Mutating an antibody Fv against a DUF4180 domain protein

The target is a DUF4180 domain-containing protein from Pseudomonadota: MMNITIASEHGLIIHDRTQVEDAISLCWGADGLLLTENDVGHDFFRLESGVAGELLQKLVNYGVKTAFVCHNPSAYGQRFSELASELSTHPQVRFFRAAHDATDWLHADGTSA

The starting binder is an antibody Fv: VH: QVQLQESGPGLVKPSETLSLTCTVSGFLPSYLNTHWVRQAPGKGLEWLGVINFKGNTEYNTPFTSRLTISVDTSKNQFSLKLSSVTAADTAVYYCARSRGGALLHWGQGTLVTVSS VL: EIVLTQSPDFQSVTPKEKVTITCRASQSDDYSFHWYQQKPDQSPKLLIKHASTLESGIPSRFSGSGSGTDFTLTINSLEAEDAATYYCQQADGMIFTFGQGTKLEIK

Predicted complex (target, then binder):
């Protein structure tokens, strides 16, 4: 049974790098994290800010299986859309267009088959 | 305006359990962690442990067998129990709330003396 | 385990001087690195967060810098009210570590 933290239930919005540690604290003790586009600020989508990179790297380091739901990645620019496509099959940090697919993946037992 | 207030007995006998409560007033996001830190007279700060809003804890290694930190989220209260105390546990005890890995909000501290 | 070593342990200083306190971390992570001021009989107060970001309400004579494992707190033009003990702190996930402290006294 996966213990999944749903970020939208807790009111944390990750605007810049100062909230990355708070995000890690939020999912402490959980097996996974569900993030949506409403849980992050502008700088997350602007890859040169480093916010997305730092957050995702720390989530990997802490072993938190993470799904990010973004219905239209191209609305945030070509570079973000390419990242979302690149991570659509990543085994630990994965981008989804639909919430139910993200939820299904997060609750899977980790079998790759 | 956020305030943290430690409370509990100022005097505890050796071998007994030190028990403190930290009450948080004012608005703080529930996802911020609460820490206990102590300071022996004339000495530096010593981090004891941390608890999140779900009750998950981490303790400083020397204290793992004696220390219990707990939370009652309905009352915004955090508790510390340190068992089997000795004179070495005499200190000012602080509760503090972290944000971004830093301790932003501190209580005033309460002195606990361990003496026969 | 993180170990933080401050230098010096104690310094007697003259008002208006520039004061430098250093902290060496056993692990490199400037984003998880912070400075606190503790005046006699008071609780510690956050001074600098994330190695170099001044906390709201802290005078601009305070600054922080550092890279790798070496971090510095600087007080430009020391004021008498700055007599205090200063602590560095680093977070490693949920686990925090403090340096041993640096006490500044006014000559």
């Amino acid at each position: 049974m996966m213990n999944i933290t749903i970020a939208s239930e807790h009111g944390l919005i990750i605007h810049d790098r100062t909230q990355v540690e708070d995000a890690i604290s939020l999912c402490w003790g959980a097996d996974g994290l569900l993030l949506t586009e409403n849980d992050v600020g502008h700088d997350f989508f602007r890859l040169e800010s480093g916010v997305a990179g730092e957050l995702l790297q720390k989530l990997v380091n802490y072993g938190v299986k993470t799904a990010f739901v973004c219905h239209n990645p191209s609305a945030y620019g070509q570079r973000f859309s390419e990242l979302a496509s690149e991570l659509s099959t990543h085994p630990q940090v994965r981008f989804f267009r639909a919430a139910h697919d993200a939820t299904d993946w997060l609750h899977a037992d980790g079998t790759s088959a | 305006q956020v305030q943290l207030q430690e409370s509990g007995p100022g005097l505890v006998k050796p071998s007994e359990t030190l028990s403190l409560t930290c009450t948080v007033s004012g608005f703080l996001p529930s996802y911020l962690n609460t820490h206990w830190v102590r300071q022996a007279p004339g000495k530096g700060l010593e981090w004891l442990g941390v608890i999140n809003f779900k009750g998950n804890t981490e303790y400083n290694t020397p204290f793992t067998s004696r220390l219990t930190i707990s939370v009652d989220t309905s009352k915004n209260q955090f508790s510390l129990k340190l068992s089997s105390v000795t004179a070495a546990d005499t200190a000012v005890y602080y509760c503090a709330r972290s944000r971004g890995g830093a301790l932003l909000h501190w209580g005033q501290g309460t002195l606990v003396t361990v003496s026969s | 385990e993180i170990v933080l070593t401050q230098s010096p342990d104690f310094q007697s200083v003259t008002p208006k001087e520039k004061v430098t306190i250093t902290c060496r971390a056993s692990q490199s992570d400037d984003y998880s690195f912070h400075w606190y001021q503790q005046k006699p009989d008071q609780s510690p107060k956050l001074l600098i967060k994330h190695a170099s970001t001044l906390e709201s309400g802290i005078p601009s004579r305070f600054s922080g810098s550092g890279s790798g494992t070496d971090f510095t707190l600087t007080i430009n033009s020391l004021e008498a009210e700055d007599a205090a003990t200063y602590y560095c702190q680093q977070a490693d996930g949920m686990i925090f570590t403090f340096g041993q402290g640096t006490k500044l006294e006014i000559k």

HC and LC mark the binder's heavy and light chains, and residues without a prefix belong to the target. Numbering runs sequentially along each chain, without an antibody numbering scheme.

The site centers on a helical stretch that mixes polar residues (R17, T18, E21, D22, S25) with hydrophobic ones (I24, L26). One neighboring loop carries H10 and L12, and another carries W28. At the start, HC N33, HC V50, HC N52, HC N56, HC E58 and LC M94 gather around W28, while HC Y31 and LC Y31 lie along the helix.

All structures and effects here are computed rather than measured, with each outcome resting on how a predicted interface scores. Each design is compared with its parent, the best design so far.

1. What does HC N33L do? In the parent, this CDR-H1 asparagine hydrogen bonds to S25 and rests against W28. Prediction: the design ranks better and becomes the parent. Leucine packs against both S25 and W28. Elsewhere, HC S30 and HC R99 gain packing contacts, and HC G100 loses its backbone hydrogen bond to D22. Nonpolar surface beside the tryptophan seems to be worth more than the asparagine's hydrogen bond.

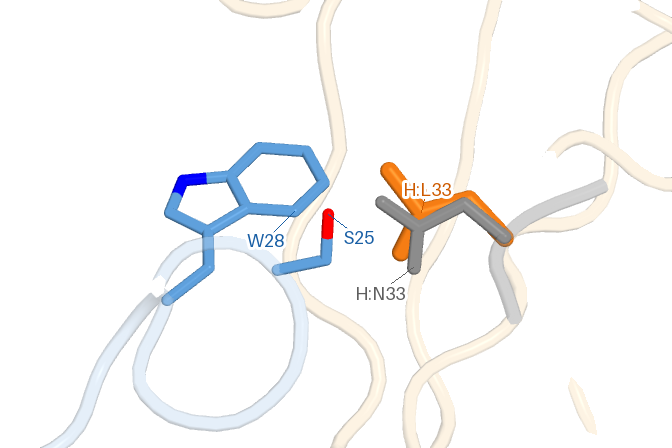
HC N33L beside target S25 and W28, with the old side chain in gray, the new one in orange and target residues in blue. Dashes in these pictures mark polar contacts in a single prediction; a bond that most other predictions lack is treated as absent in the text.

2. How does HC Y31E fare? The tyrosine, also in CDR-H1, lies across L12, D22 and L26. Prediction: modelled affinity decreases, so the parent stays. Glutamate still meets D22 and L26 but no longer reaches L12. It probably suffers both from losing the ring's broad surface and from placing a negative charge beside D22.

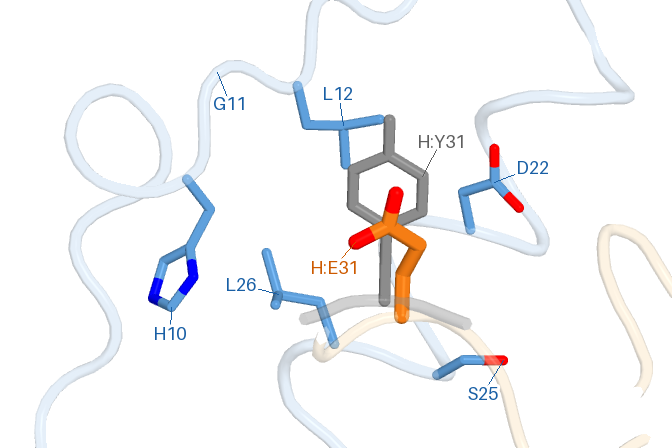
HC Y31E with target residues including L12, D22 and L26.

3. What happens with HC L33G + HC I51F? The leucine sits against S25 and W28, while the CDR-H2 isoleucine only grazes W28. Prediction: the pair ranks far worse and is dropped. The binder cannot be placed reliably on the target, so its new contacts are unknown. Glycine may leave a hole beside W28, or phenylalanine may distort CDR-H2.

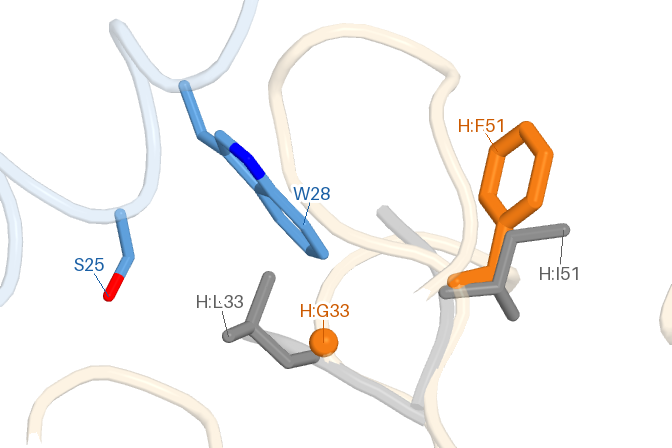
HC L33G + HC I51F, overlaid on the parent's pose, with target S25 and W28.

4. What is the effect of HC E58F? This CDR-H2 glutamate is part of the group surrounding W28. Prediction: the design is expected to be a far weaker binder and is not kept. Phenylalanine also contacts W28, and HC K54 gains a hydrogen bond to T5. The contacts do not explain the drop.

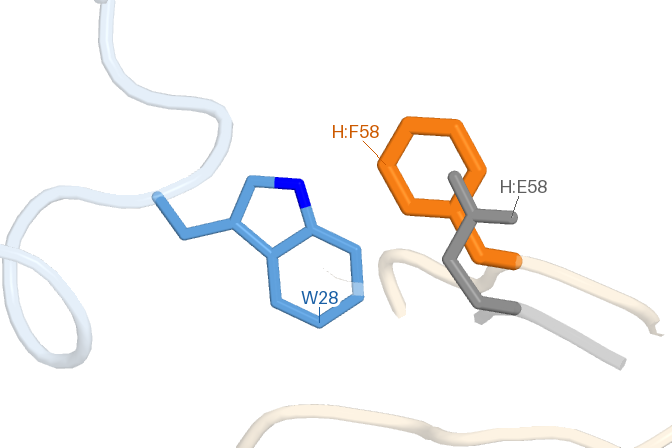
HC E58F next to target W28.

5. Where does HC V50K rank? The valine offers W28 a small hydrophobic surface from CDR-H2. Prediction: it ranks worse, and valine stays. Lysine still touches W28 and hydrogen bonds appear elsewhere, but HC S30 and HC R99 lose their packing. Burying a charge beside the indole ring is a likely cost.

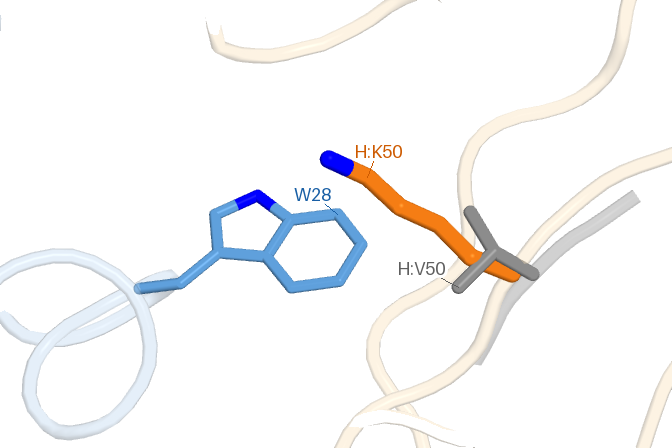
HC V50K next to target W28.

6. What follows from HC S30R + HC N52S? The serine touches and hydrogen bonds to H10, while the asparagine packs against W28 and bonds to its backbone. Prediction: computed binding is reduced, and neither mutation is kept. Arginine finds no lasting partner on the target, and the new serine touches W28 without the backbone bond. HC K54 and HC R99 also lose contacts. Either mutation could be responsible, since each removes a hydrogen bond that depends on side-chain length.

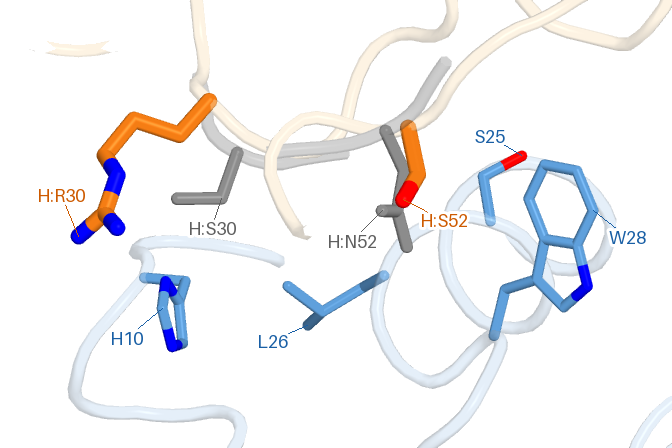
HC S30R + HC N52S with target H10, S25, L26 and W28.

7. What about HC K54R + LC M94F? The CDR-H2 lysine hydrogen bonds to N3, and the CDR-L3 methionine leans on W28. Prediction: modelled affinity increases, and both mutations carry forward. Arginine bonds to T5 and the backbone of L26, while phenylalanine covers S25 as well as W28. HC Y31 loses touch with L12. Arginine's ability to bridge several acceptors and phenylalanine's flat face may both help, though their shares cannot be separated.

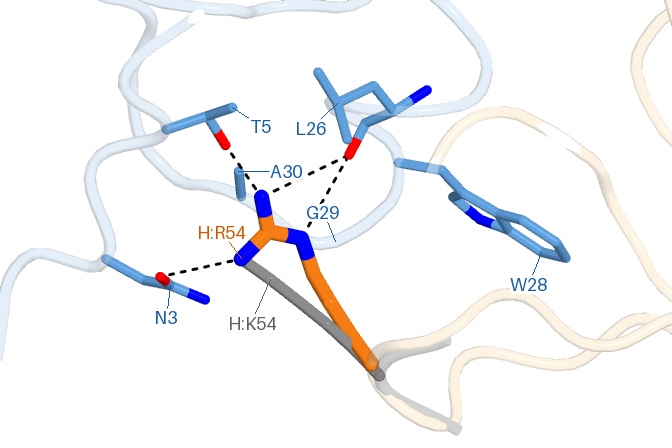
HC K54R with target residues including N3, T5, L26 and W28.

8. How does HC Y31N + HC V50I compare? In the new parent, the tyrosine contacts D22 and L26, and the valine contacts W28. Prediction: the computed effect is strongly negative, so the parent stands. Asparagine gains a hydrogen bond to D22 but gives up L26, while isoleucine stays on W28. Packing of HC S30 on H10 and of LC F94 on S25 disappears. The missing ring is a plausible cause, as is crowding by the larger isoleucine.

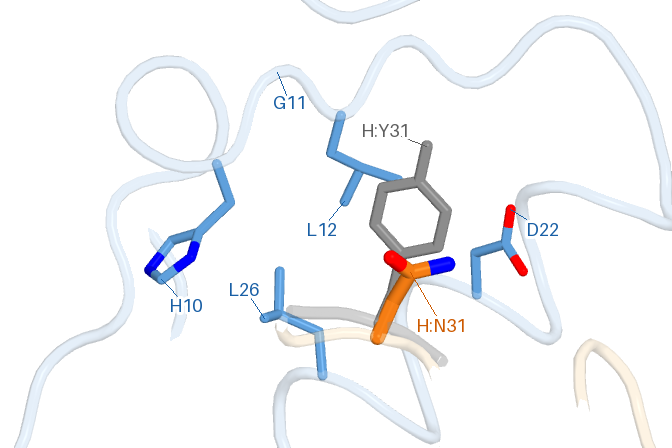
HC Y31N with target residues including L12, D22 and L26.

9. What does HC L32E + HC G100S change? The CDR-H1 leucine has no consistent target contact, and the CDR-H3 glycine only brushes E21. Prediction: computed binding is improved, and this design becomes the parent. Serine hydrogen bonds to the backbone of T18 and engages D22 through both its side chain and its backbone. HC Y31 regains L12, and LC Y31 trades E21 for packing on T18 and a bond to R17, while HC R99 loses a salt bridge to D22. The serine's bonds offer the simplest explanation, but the glutamate, still without a steady contact, could act indirectly.

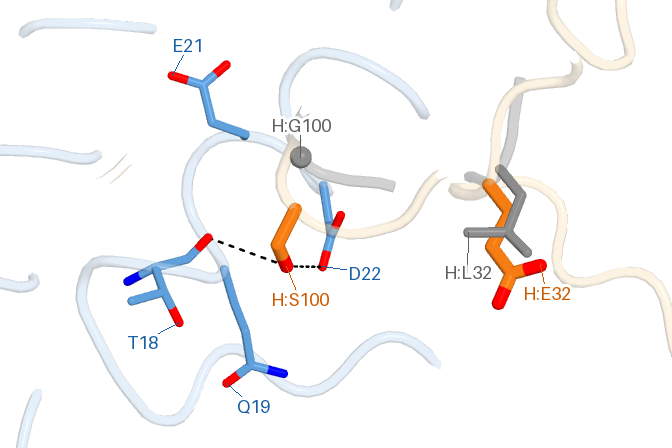
HC L32E + HC G100S with target T18, Q19, E21 and D22.

10. What comes of LC G93I? This CDR-L3 glycine makes only marginal contact with Y62. Prediction: modelled binding is essentially unchanged, and glycine is retained. Isoleucine reaches E21, I24, K58 and Y62, and the backbone of HC G101 bonds to E21, but LC Y31 loses its bond to R17. Gains and losses may cancel, so a larger footprint need not rank better.

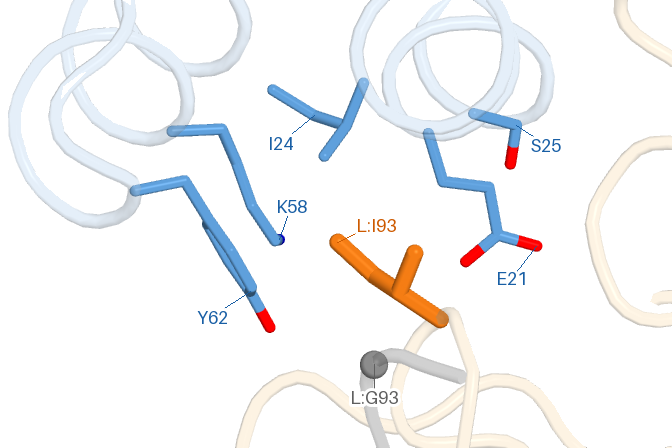
LC G93I with target E21, I24, S25, K58 and Y62.

11. Where does HC Y31N + HC R99K land? The tyrosine now rests on L12 and D22, while the CDR-H3 arginine hardly meets D22. Prediction: it ranks far worse and is set aside. Asparagine keeps only D22, and lysine remains as peripheral as arginine. LC F94 picks up Y62, and LC Y31 loses its bond to R17. Both designs containing HC Y31N fall sharply, which casts suspicion on that mutation, although neither tests it alone.

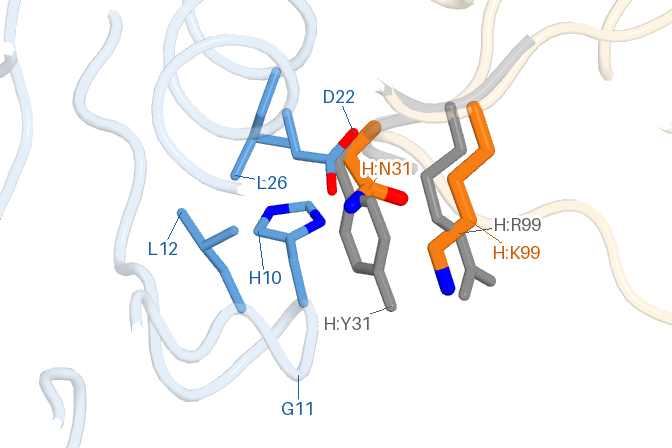
HC Y31N + HC R99K with target residues including L12, D22 and L26.

12. What is the result of HC S30Q + LC F94W? The serine touches and bonds to H10, and the phenylalanine spans I24, S25 and W28. Prediction: a weaker binder is expected, so the parent remains. Glutamine preserves the H10 contacts, while tryptophan keeps the packing and adds Y62 and a hydrogen bond to S25. Among other shifts, HC F53 leaves H10 and LC Y31 loses its bond to R17. The larger side chains may nudge their neighbors out of place, but the contacts give no clear cause.

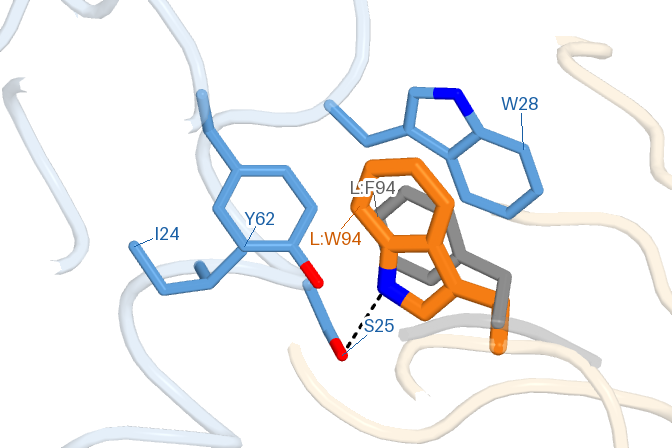
LC F94W with target I24, S25, W28 and Y62.

13. How does HC R54Y + HC N56E perform? The arginine hydrogen bonds to T5 and the backbones of L26 and W28, and the asparagine lies against W28. Prediction: modelled affinity decreases sharply, and both mutations are discarded. Tyrosine only skims H10, L26 and W28, while glutamate contacts W28 and G29. HC F53 loses its packing on H10 and L26, as does HC S30 on H10. Removing the arginine's bonds probably loosens this edge of the interface, though the new negative charge may contribute.

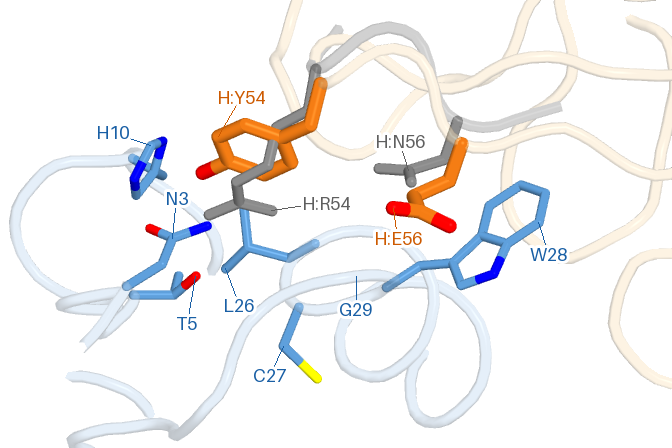
HC R54Y + HC N56E with target residues including T5, H10, L26, W28 and G29.

14. What happens with HC R54I + LC F94A? The arginine bridges T5, L26 and W28, and the phenylalanine covers I24, S25 and W28. Prediction: computed binding is greatly reduced, and the parent is kept. Isoleucine touches G29 and A30, but its side chain cannot hydrogen bond, and alanine reaches only W28. HC N52 gains a bond to the backbone of S25, while LC Y31 loses its bond to R17. The lost polar network and the lost aromatic packing could each explain the fall.

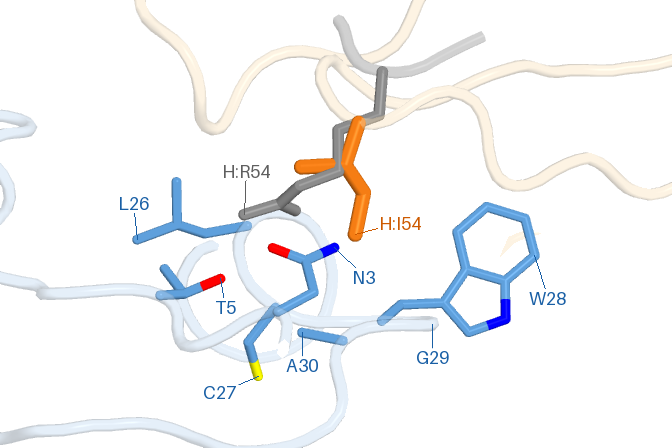
HC R54I with target residues including T5, L26, W28, G29 and A30.

15. What does HC Y31V do? The parent's tyrosine packs against L12 and D22. Prediction: the computed effect is negative, and tyrosine stays. Valine contacts D22 and L26 but misses L12. Salt bridges form from HC R99 to D22 and from LC D29 to R17, while the losses include the backbone bond from HC S100 to D22. Since both valine and glutamate fall short as single mutations, this position appears to prefer tyrosine's size and flat shape.

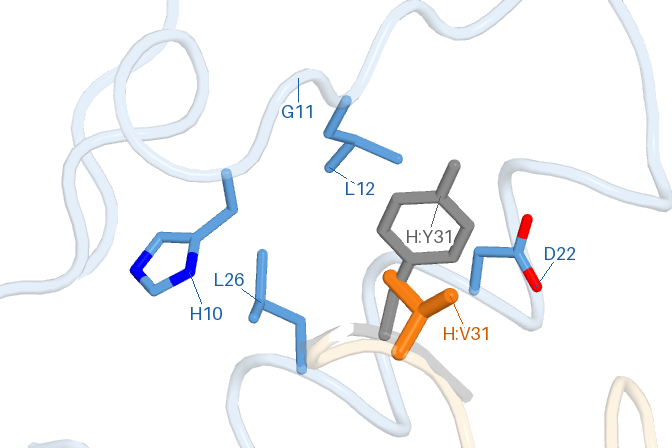
HC Y31V with target residues including L12, D22 and L26.

16. How does HC N56F fare? The CDR-H2 asparagine sits against W28. Prediction: the design ranks about the same, and the parent is retained. Phenylalanine keeps W28 and adds G29, while LC Y31 loses its bond to R17. The position seems to have room for a ring without rewarding it.

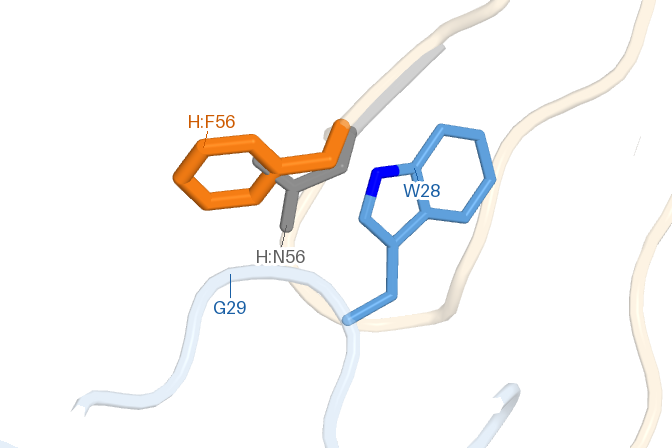
HC N56F with target W28 and G29.

The best design overall is design 9, which carries HC L32E + HC N33L + HC K54R + HC G100S + LC M94F. It ranks far better than the start, and its interface is predicted with confidence.

Its sequence is: VH: QVQLQESGPGLVKPSETLSLTCTVSGFLPSYELTHWVRQAPGKGLEWLGVINFRGNTEYNTPFTSRLTISVDTSKNQFSLKLSSVTAADTAVYYCARSRSGALLHWGQGTLVTVSS VL: EIVLTQSPDFQSVTPKEKVTITCRASQSDDYSFHWYQQKPDQSPKLLIKHASTLESGIPSRFSGSGSGTDFTLTINSLEAEDAATYYCQQADGFIFTFGQGTKLEIK

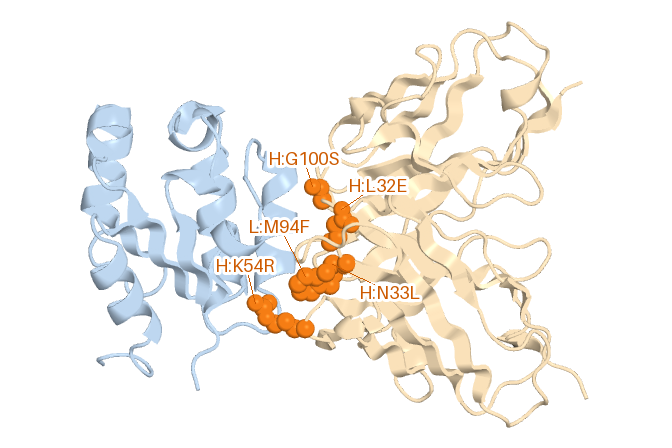
The final complex, with the target in pale blue, the binder in pale orange and side chains that differ from the start as orange spheres.

What does this target want from a binder? Around W28 and the adjoining helix, the predictions favor fitted hydrophobic side chains: leucine at HC 33, valine at HC 50 and phenylalanine at LC 94. They also favor tyrosine at HC 31, over L12 and D22, as every design that replaces it ranks worse.

The favored polar residues often bond to the target's backbone. HC R54 links T5 with the backbones of L26 and W28, HC N52 holds the backbone of W28, and HC S100 joins the backbone of T18 to D22. Support for these, and for LC F94, comes from paired mutations and is less direct.

The predictions argue against glutamate at HC 31, lysine at HC 50 and phenylalanine at HC 58, and against designs that strip the side chains from HC 33 or LC 94. Added bulk at LC 93 or HC 56 is tolerated but brings no predicted gain, so preserving the fit around W28 and the hydrogen bonds on either side looks more useful than simply adding contacts.